# Fitting a minibinder to a greasy site with a charged rim

Oily side chains gain by leaving water, while polar groups pay for burial unless they find a partner. This site poses both problems, because aromatic and aliphatic residues on its strands and helices lie among loops that carry charges and exposed backbone. The target is a coenzyme Q-binding protein COQ10 START domain-containing protein from Microbacterium, possibly one domain of it.

Target sequence: MRPAEAHMRTALTGEIDVDAPPGEVYARWRDVEGFPEFVELVESVRRVDDIRSFWTVRLGRTPQTFYADIVDDVPERRICWQSTDGALHSGRVEFAPRDGGTHVALETTWDAPDPFAAIGLPLDLDHDLAQRDLERFKRLVEERNRAAH

The binder has 66 residues, forming an N-terminal loop and four helices.

Starting sequence: SNAFLLFFPLFISLYIKLLKFYPDDEDEIERFLRRIANAESEEELERVLQEFRERFKDFVEFVERQ

Predicted complex (target, then binder):
């Protein structure tokens, strides 16, 4: 039996205010081929069709690849996605107008084994990972918005 | 393969912490994390984690003292 019998569901969340209209903020997120500009570990994304994209990510020297599908897409309001190999990873981003800009709320979820718990290694999850990517996203969108004026 | 496990936040956090502790061992760290992610039995996982504890003993002891 694989060690995956002991599953742990992990969620990372983040939120940030972006000084740009919801349509612009949503469009930047929806442009999945642009993700390498703000998600440090993503090397490239290639759109396959309207919902499916092919991702190349790098941790260390070995690239990893996978497909992800958009499973809910409400323009200017939210995008939900999941990995194509079951429910190992999914995510949701929401956009709401706020004081002339956009509030962005991100939740990402993994359902995966925790092998370090089996040997009693007390490893704290870095809860700031999602927030740091959101901060880079904010800078990119706001820089582009200022340049358009 | 179990590529998504390498994006699991716990693995990313561990990778970053190990690299700070062993800055010259990036390839070996990545190989251990891949072996953990791809283990197909409890017996295999236990062997890999024991090797991990031996190889990165100073890191493990540091973490356990915190």
């Amino acid at each position: 039996m694989r060690p995956a019998e002991a599953h742990m569901r992990t969620a990372l969340t983040g939120e940030i205010d972006v000084d740009a209209p919801p349509g612009e903020v949503y469009a930047r997120w929806r442009d999945v081929e642009g993700f390498p500009e703000f998600v440090e570990l993503v090397e490239s994304v290639r759109r396959v069709d309207d919902i499916r994209s092919f991702w190349t990510v790098r941790l260390g020297r070995t690239p990893q690849t996978f497909y992800a599908d958009i499973v809910d897409d409400v323009p200017e309001r939210r995008i939900c996605w999941q990995s194509t190999d079951g429910a190992l990873h999914s995510g949701r981003v929401e956009f709401a107008p706020r004081d002339g800009g956009t509030h962005v709320a991100l939740e990402t979820t993994w359902d995966a084994p925790d092998p370090f718990a089996a040997i009693g290694l007390p490893l704290d999850l870095d809860h700031d990972l999602a927030q740091r990517d959101l901060e880079r996203f904010k800078r990119l969108v706001e820089e582009r918005n200022r340049a358009a004026h | 393969s179990n590529a998504f496990l390498l994006f699991f936040p716990l693995f990313i956090s561990l990778y970053i912490k190990l690299l700070k502790f062993y800055p010259d061992d990036e390839d070996e760290i990545e190989r251990f994390l891949r072996r953990i992610a791809n283990a197909e039995s409890e017996e295999e996982l236990e062997r890999v984690l024991q090797e991990f504890r031996e190889r990165f003993k100073d890191f493990v002891e540091f973490v356990e003292r915190q």

Nothing here is measured in a lab: both the structures and the verdict on each change come from computer prediction. Each candidate is built from, and compared with, the best design so far, called the reference.

## The strand surface and the flanking loops

The first candidate is F7I/S41Q/E64K. Binder F7, in the N-terminal loop, rests on target V57 and F66. Binder S41, in a later loop, grazes target M1 and P3, and E64 in helix 4 grazes target P122. The trio is predicted to improve binding and becomes the reference. I7 keeps both partners and adds target W110, Q41 has no steady contact, and K64 lies against target G120 while hydrogen bonding to the backbone of I119. Better aliphatic fit or the new bond could explain the gain, but their shares cannot be separated.

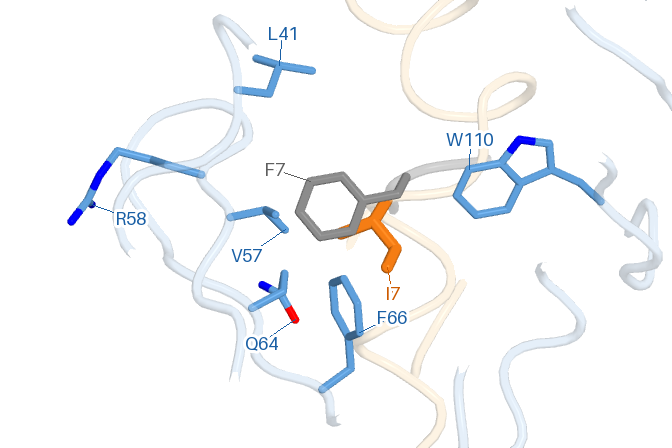
F7I near target V57, F66 and W110, with the old side chain gray, the new one orange and target residues blue. Only one of the repeated predictions is pictured each time, with dashes for its possible hydrogen bonds; the text counts only contacts that most of the models share.

E26D shortens an acid in helix 2 that only brushes target G60. Predicted affinity is about the same, and the reference stays. D26 makes no steady contact, and binder Y15 also lets go of G60, so these touches probably contribute little.

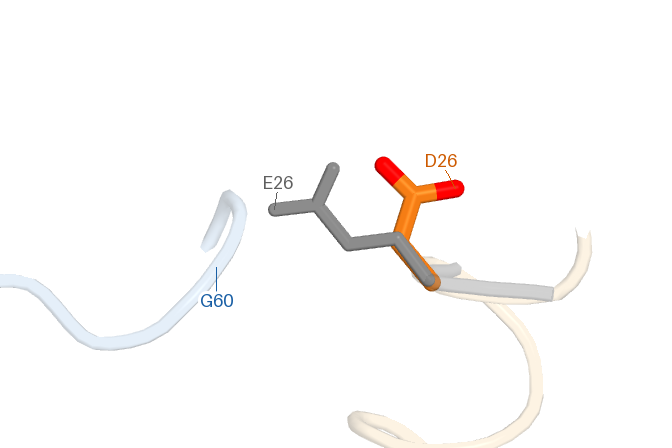
E26D beside target G60.

Next comes S13D/I36K/E40R. In helix 1, binder S13 touches target L125 and hydrogen bonds to the backbone of D126. In helix 2, I36 covers target P115 and F116, and its backbone bonds to target R2. The binder's loop residue E40 skims target M1 and R2. Predicted affinity is far lower, and the candidate is dropped. No reliable pose emerges, so explanations are tentative: an acid beside target D126, a lysine on a greasy patch and an arginine near target R2 could each be costly.

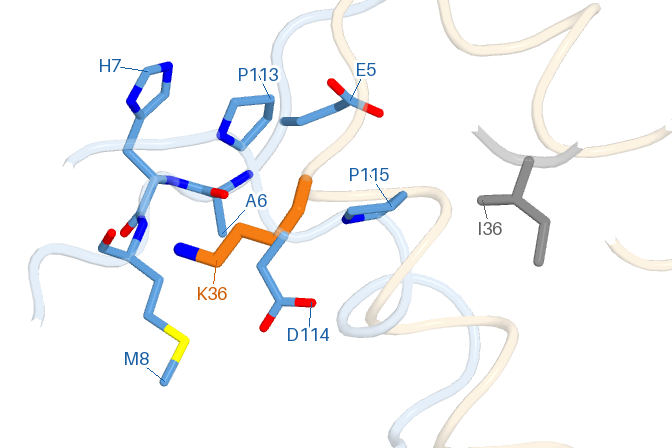
I36K overlaid on the reference pose, near target P113, D114 and P115.

F4M swaps a ring for a flexible chain in the N-terminal loop, where binder F4 currently touches target D85 and A87. The change leaves predicted binding essentially unchanged and is not kept. M4 reaches target F66, S83, H89 and W110. These look like good partners for methionine, and the contacts do not explain why no gain follows.

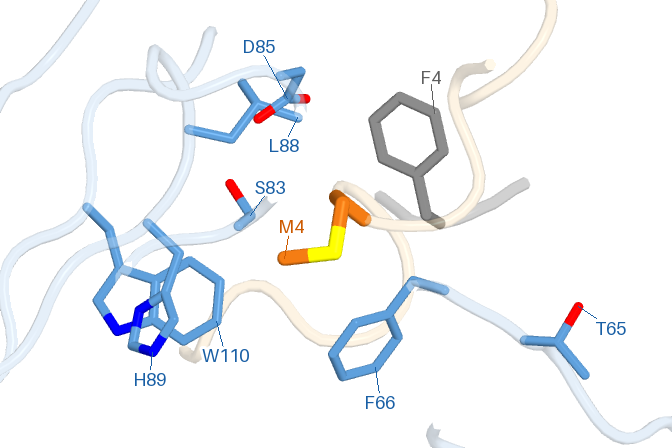
F4M among target F66, S83, D85, H89 and W110.

In L6Y/I7L/F11E, the outgoing binder residues are L6, against target Q64; I7, on target V57, F66 and W110; and F11 of helix 1, on target P115 and F116. The combination is predicted to impair binding and is discarded. Its pose is too uncertain to read. Putting a charge on the proline and phenylalanine patch is a plausible cause, though the other two changes may share the blame.

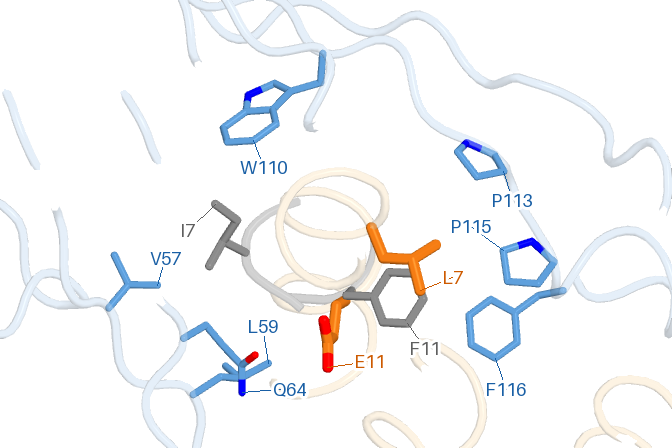
I7L and F11E overlaid on the reference pose, near target V57, W110, P115 and F116.

## Helix 1 and the loop leading into it

I16R replaces a helix 1 isoleucine that has only glancing contact with target L129. Predicted affinity is higher, so this becomes the reference. R16 forms a salt bridge with target E40, although it also comes near the like charge of target R132. An underused hydrophobic side chain has probably given way to one long and polar enough to suit the charged rim.

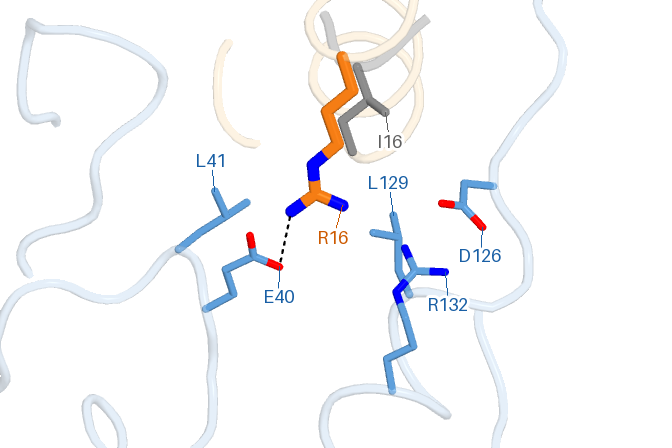
I16R with target E40, L129 and R132.

F8S removes the ring just before helix 1, which sits on target W110 and A112. This is predicted to improve binding and is carried forward. S8 retains only W110, but binder F4 picks up target D85 and binder L33 picks up target F116. Local contacts do not account for the gain; perhaps the ring crowds the site, and serine lets the binder settle.

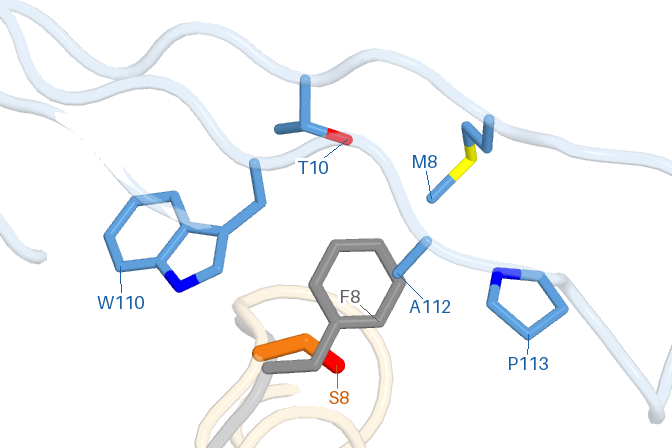
F8S beside target W110 and A112.

## The periphery and the tip of the N-terminal loop

E30H/Q41R/L45I alters three segments. Binder E30 in helix 2 touches target G60 and hydrogen bonds to T62, loop residue Q41 now bonds to the backbone of target M1, and L45 in helix 3 leans on target R2. Predicted affinity falls sharply, and the reference stands. H30 contacts target L59, G60 and T62 and bonds to the L59 backbone instead. R41 has no stable partner, while I45 still meets R2. The lost hydrogen bonds, or extra positive charge near the target's arginines, may be responsible.

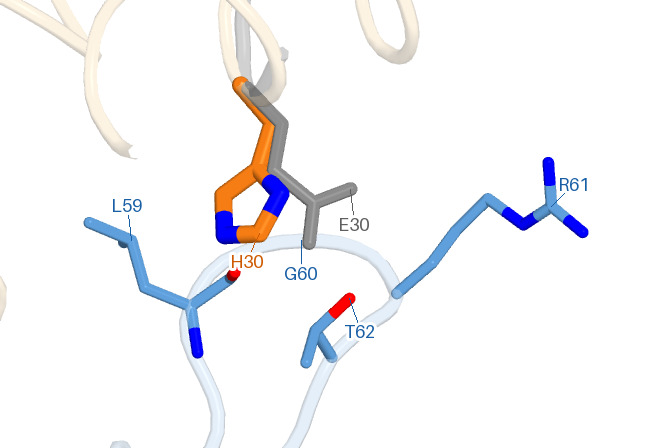
E30H against target L59, G60, R61 and T62.

K64W puts a large ring in helix 4, where the binder's lysine bonds to the backbone of target I119 and touches G120. It is predicted to impair binding and is set aside. W64 bonds to the G120 backbone instead, and binder L33 and L45 lose target F116 and R2, respectively. A slender amine probably fits this stretch of backbone better than a rigid indole.

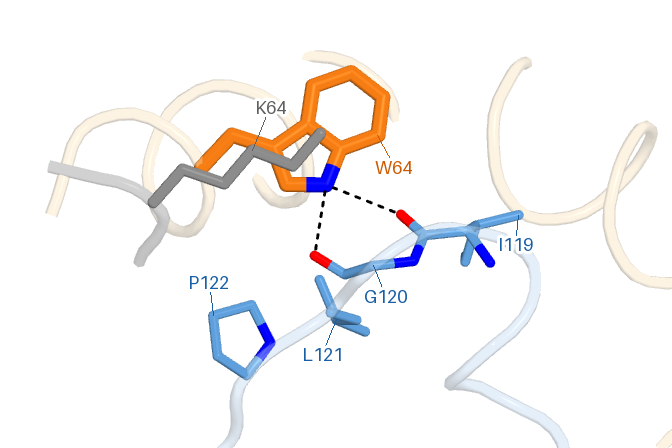
K64W near target I119, G120, L121 and P122.

F4M returns on a reference that now carries R16 and S8, and in which binder F4 touches target F66, S83, D85 and L88. This time predicted affinity rises, and the change is adopted. M4 contacts target F66, S83 and H89, and binder E40 gains a backbone-to-backbone hydrogen bond with target M1. Losing the nearby F8 ring may have changed what fits here, though that is unproven. The value of a change can depend on the rest of the sequence.

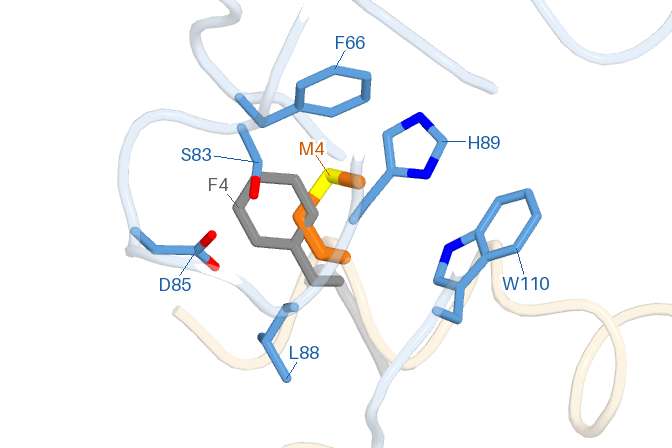
F4M with target F66, S83, L88 and H89.

F59V shrinks a helix 4 residue that only lightly meets target L121. Predicted affinity is lower, so F59 stays. V59 makes no lasting contact, and binder K64 loses its bond to the target I119 backbone. The ring may hold helix 4 in position, a job that valine, smaller and less suited to helices, would do poorly.

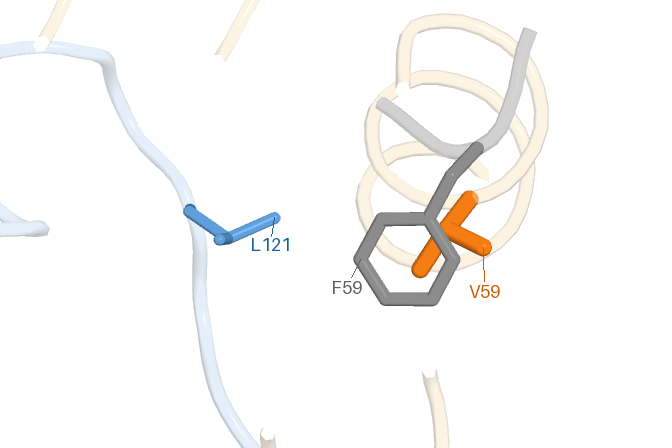
F59V beside target L121.

## The hydrophobic center and its borders

In L5V/I7Q/L49F, binder L5 starts on target P113, I7 on target V57 and F66, and L49 of helix 3 on target P115, F116 and I119. The set is predicted to impair binding severely and is rejected. V5 keeps P113, Q7 meets V57 and W110 but not F66, and F49 retains only I119. Binder F11 and L33 also slip off target F116, although S13 gains it. An amide in a greasy hollow and disturbed packing around F116 are both likely costs.

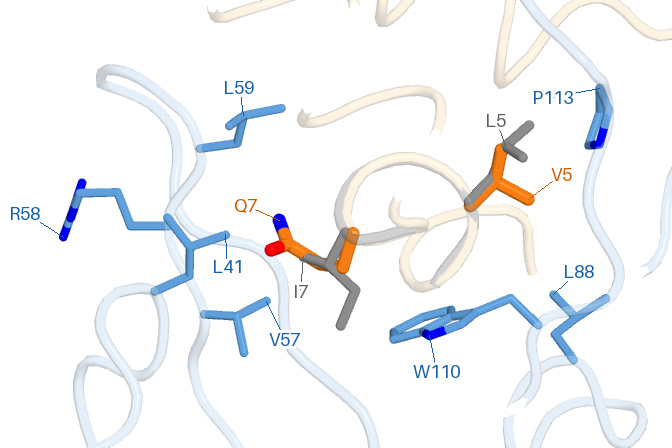
I7Q and L5V near target V57, W110 and P113.

A3P/L6Y/V63A changes both ends of the binder. A3 grazes target Q64 and T65, L6 rests on target L59 and Q64, and V63 in helix 4 covers target L121 and P122. Predicted affinity is higher, making this the reference. P3 settles on Q64, Y6 touches L59 and hydrogen bonds to its backbone, and A63 keeps only faint contact. Binder N2 also gains a bond to the backbone of target D85. Proline may stiffen the loop while tyrosine anchors it, but neither is tested alone. Y6 is evidently tolerated, which points suspicion for the L6Y/I7L/F11E result toward its companions.

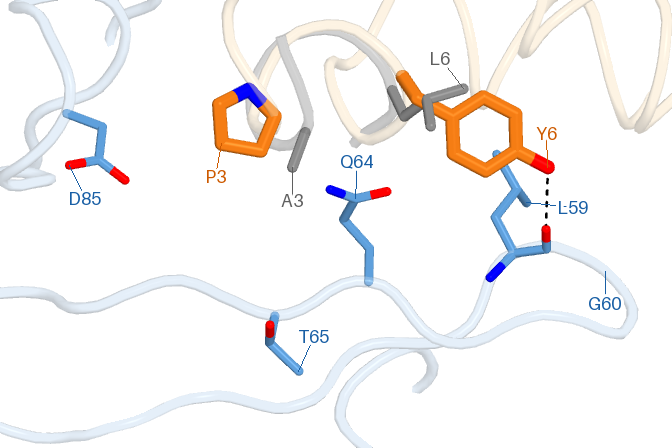
L6Y and A3P with target L59, G60, Q64 and T65.

Y15R replaces a helix 1 ring lying on target L59 and G60. Predicted binding barely moves, and Y15 is retained. R15 still contacts L59, presumably through its hydrocarbon stem. Binder R16 loses both its bridge to target E40 and its closeness to target R132, so those effects may offset each other, or the bridge may be dispensable.

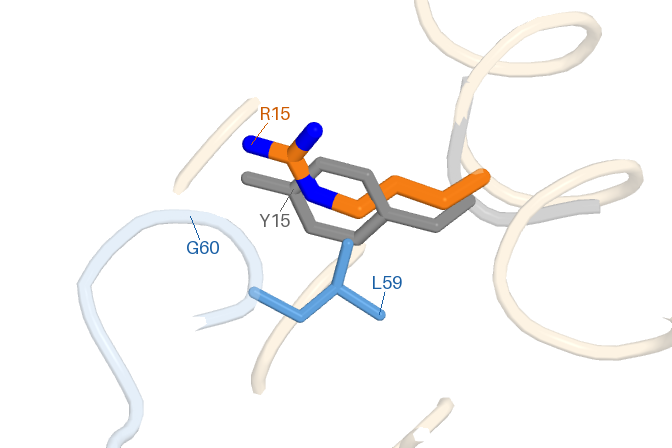
Y15R beside target L59 and G60.

F11S/I12V/F52Y involves three hydrophobic binder residues. F11 covers target P115 and F116, I12 meets target L41, L59 and L129, and F52 in helix 3 touches target F116 and I119. The result is a much lower predicted affinity, and the reference holds. S11 keeps only F116, V12 keeps all its partners, and Y52 keeps only I119. Thinner cover over P115 and F116 is the likeliest explanation, consistent with the result for the candidate containing F11E.

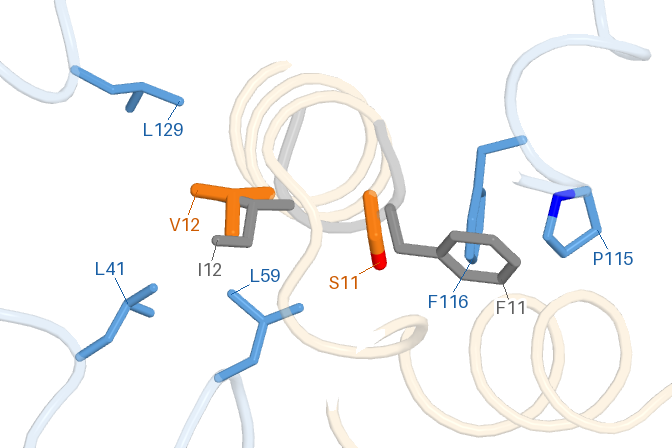
I12V and F11S near target L41, L59, P115, F116 and L129.

With P3A/L14E/L33G, the binder gives up P3 on target Q64, L14 of helix 1 on target F116 and L121, and L33 of helix 2 on target F116. These changes are predicted to impair binding greatly and are not kept. The pose shifts, and A3 and G33 have no steady contacts. E14 bonds to the backbone of target D124 but lies near its negative charge. Uncovering F116, pairing like charges and loosening a helix with glycine could all contribute.

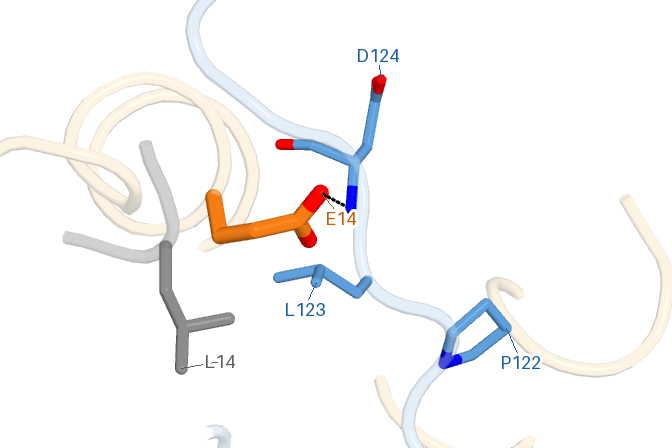
L14E near target P122, L123 and D124, with the old binder overlaid on the new pose.

## Around the two N-termini

N2T/E40A/E42L works at the edges. Binder N2 bonds to the backbone of target D85 and touches L88, binder E40 skims target M1, and E42 in helix 3 rests on target P3. Predicted affinity shows no real change, so the reference remains. T2 has no steady partner, A40 grazes target R2, and L42 lies against it. Binder R34 also loses hydrogen bonds to target T62 and Q64. These outlying contacts probably matter little, unless gains and losses cancel.

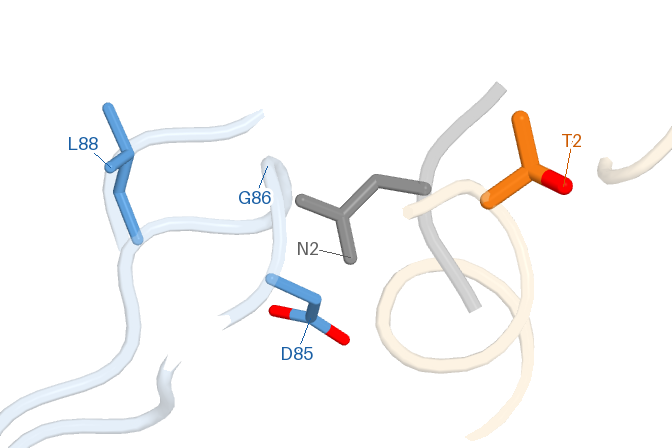
N2T beside target D85, G86 and L88.

## What this target asks of a binder

The best design is the reference established by A3P/L6Y/V63A. It differs from the start by A3P/F4M/L6Y/F7I/F8S/I16R/S41Q/V63A/E64K, its interface is modelled with confidence, and its predicted affinity is far higher.

Final sequence: SNPMLYISPLFISLYRKLLKFYPDDEDEIERFLRRIANAEQEEELERVLQEFRERFKDFVEFAKRQ

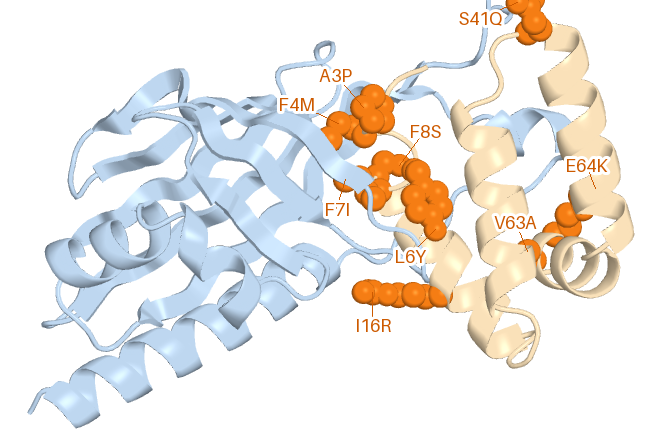
The final complex, with the target pale blue, the binder pale orange and side chains that differ from the start as orange spheres.

The predictions favor hydrophobic cover on two patches. On the strand surface around target V57, F66 and W110, they favor flexible methionine at binder position 4 and small serine at 8, with isoleucine at 7 as part of a favorable combination. Over target P115, F116, I119 and L121, they favor keeping binder F11, L14, L33, I36, L49 and F52, although the evidence for these comes from grouped changes. Binder I12 spans target L41, L59 and L129, and phenylalanine is preferred to valine at binder position 59 despite its light contact.

Around the rim, the predictions favor polar groups that can reach a partner: binder R16 toward target E40, K64 toward the backbone of target I119 and, less certainly, Y6 toward the backbone of target L59 and S13 toward that of D126. Binder positions 2, 15, 26, 40 and 42 appear more forgiving. The predictions argue against bulky rings at binder positions 8 and 64 and, more tentatively, against acids near target D124 and D126 and charged or undersized side chains over target P115 and F116.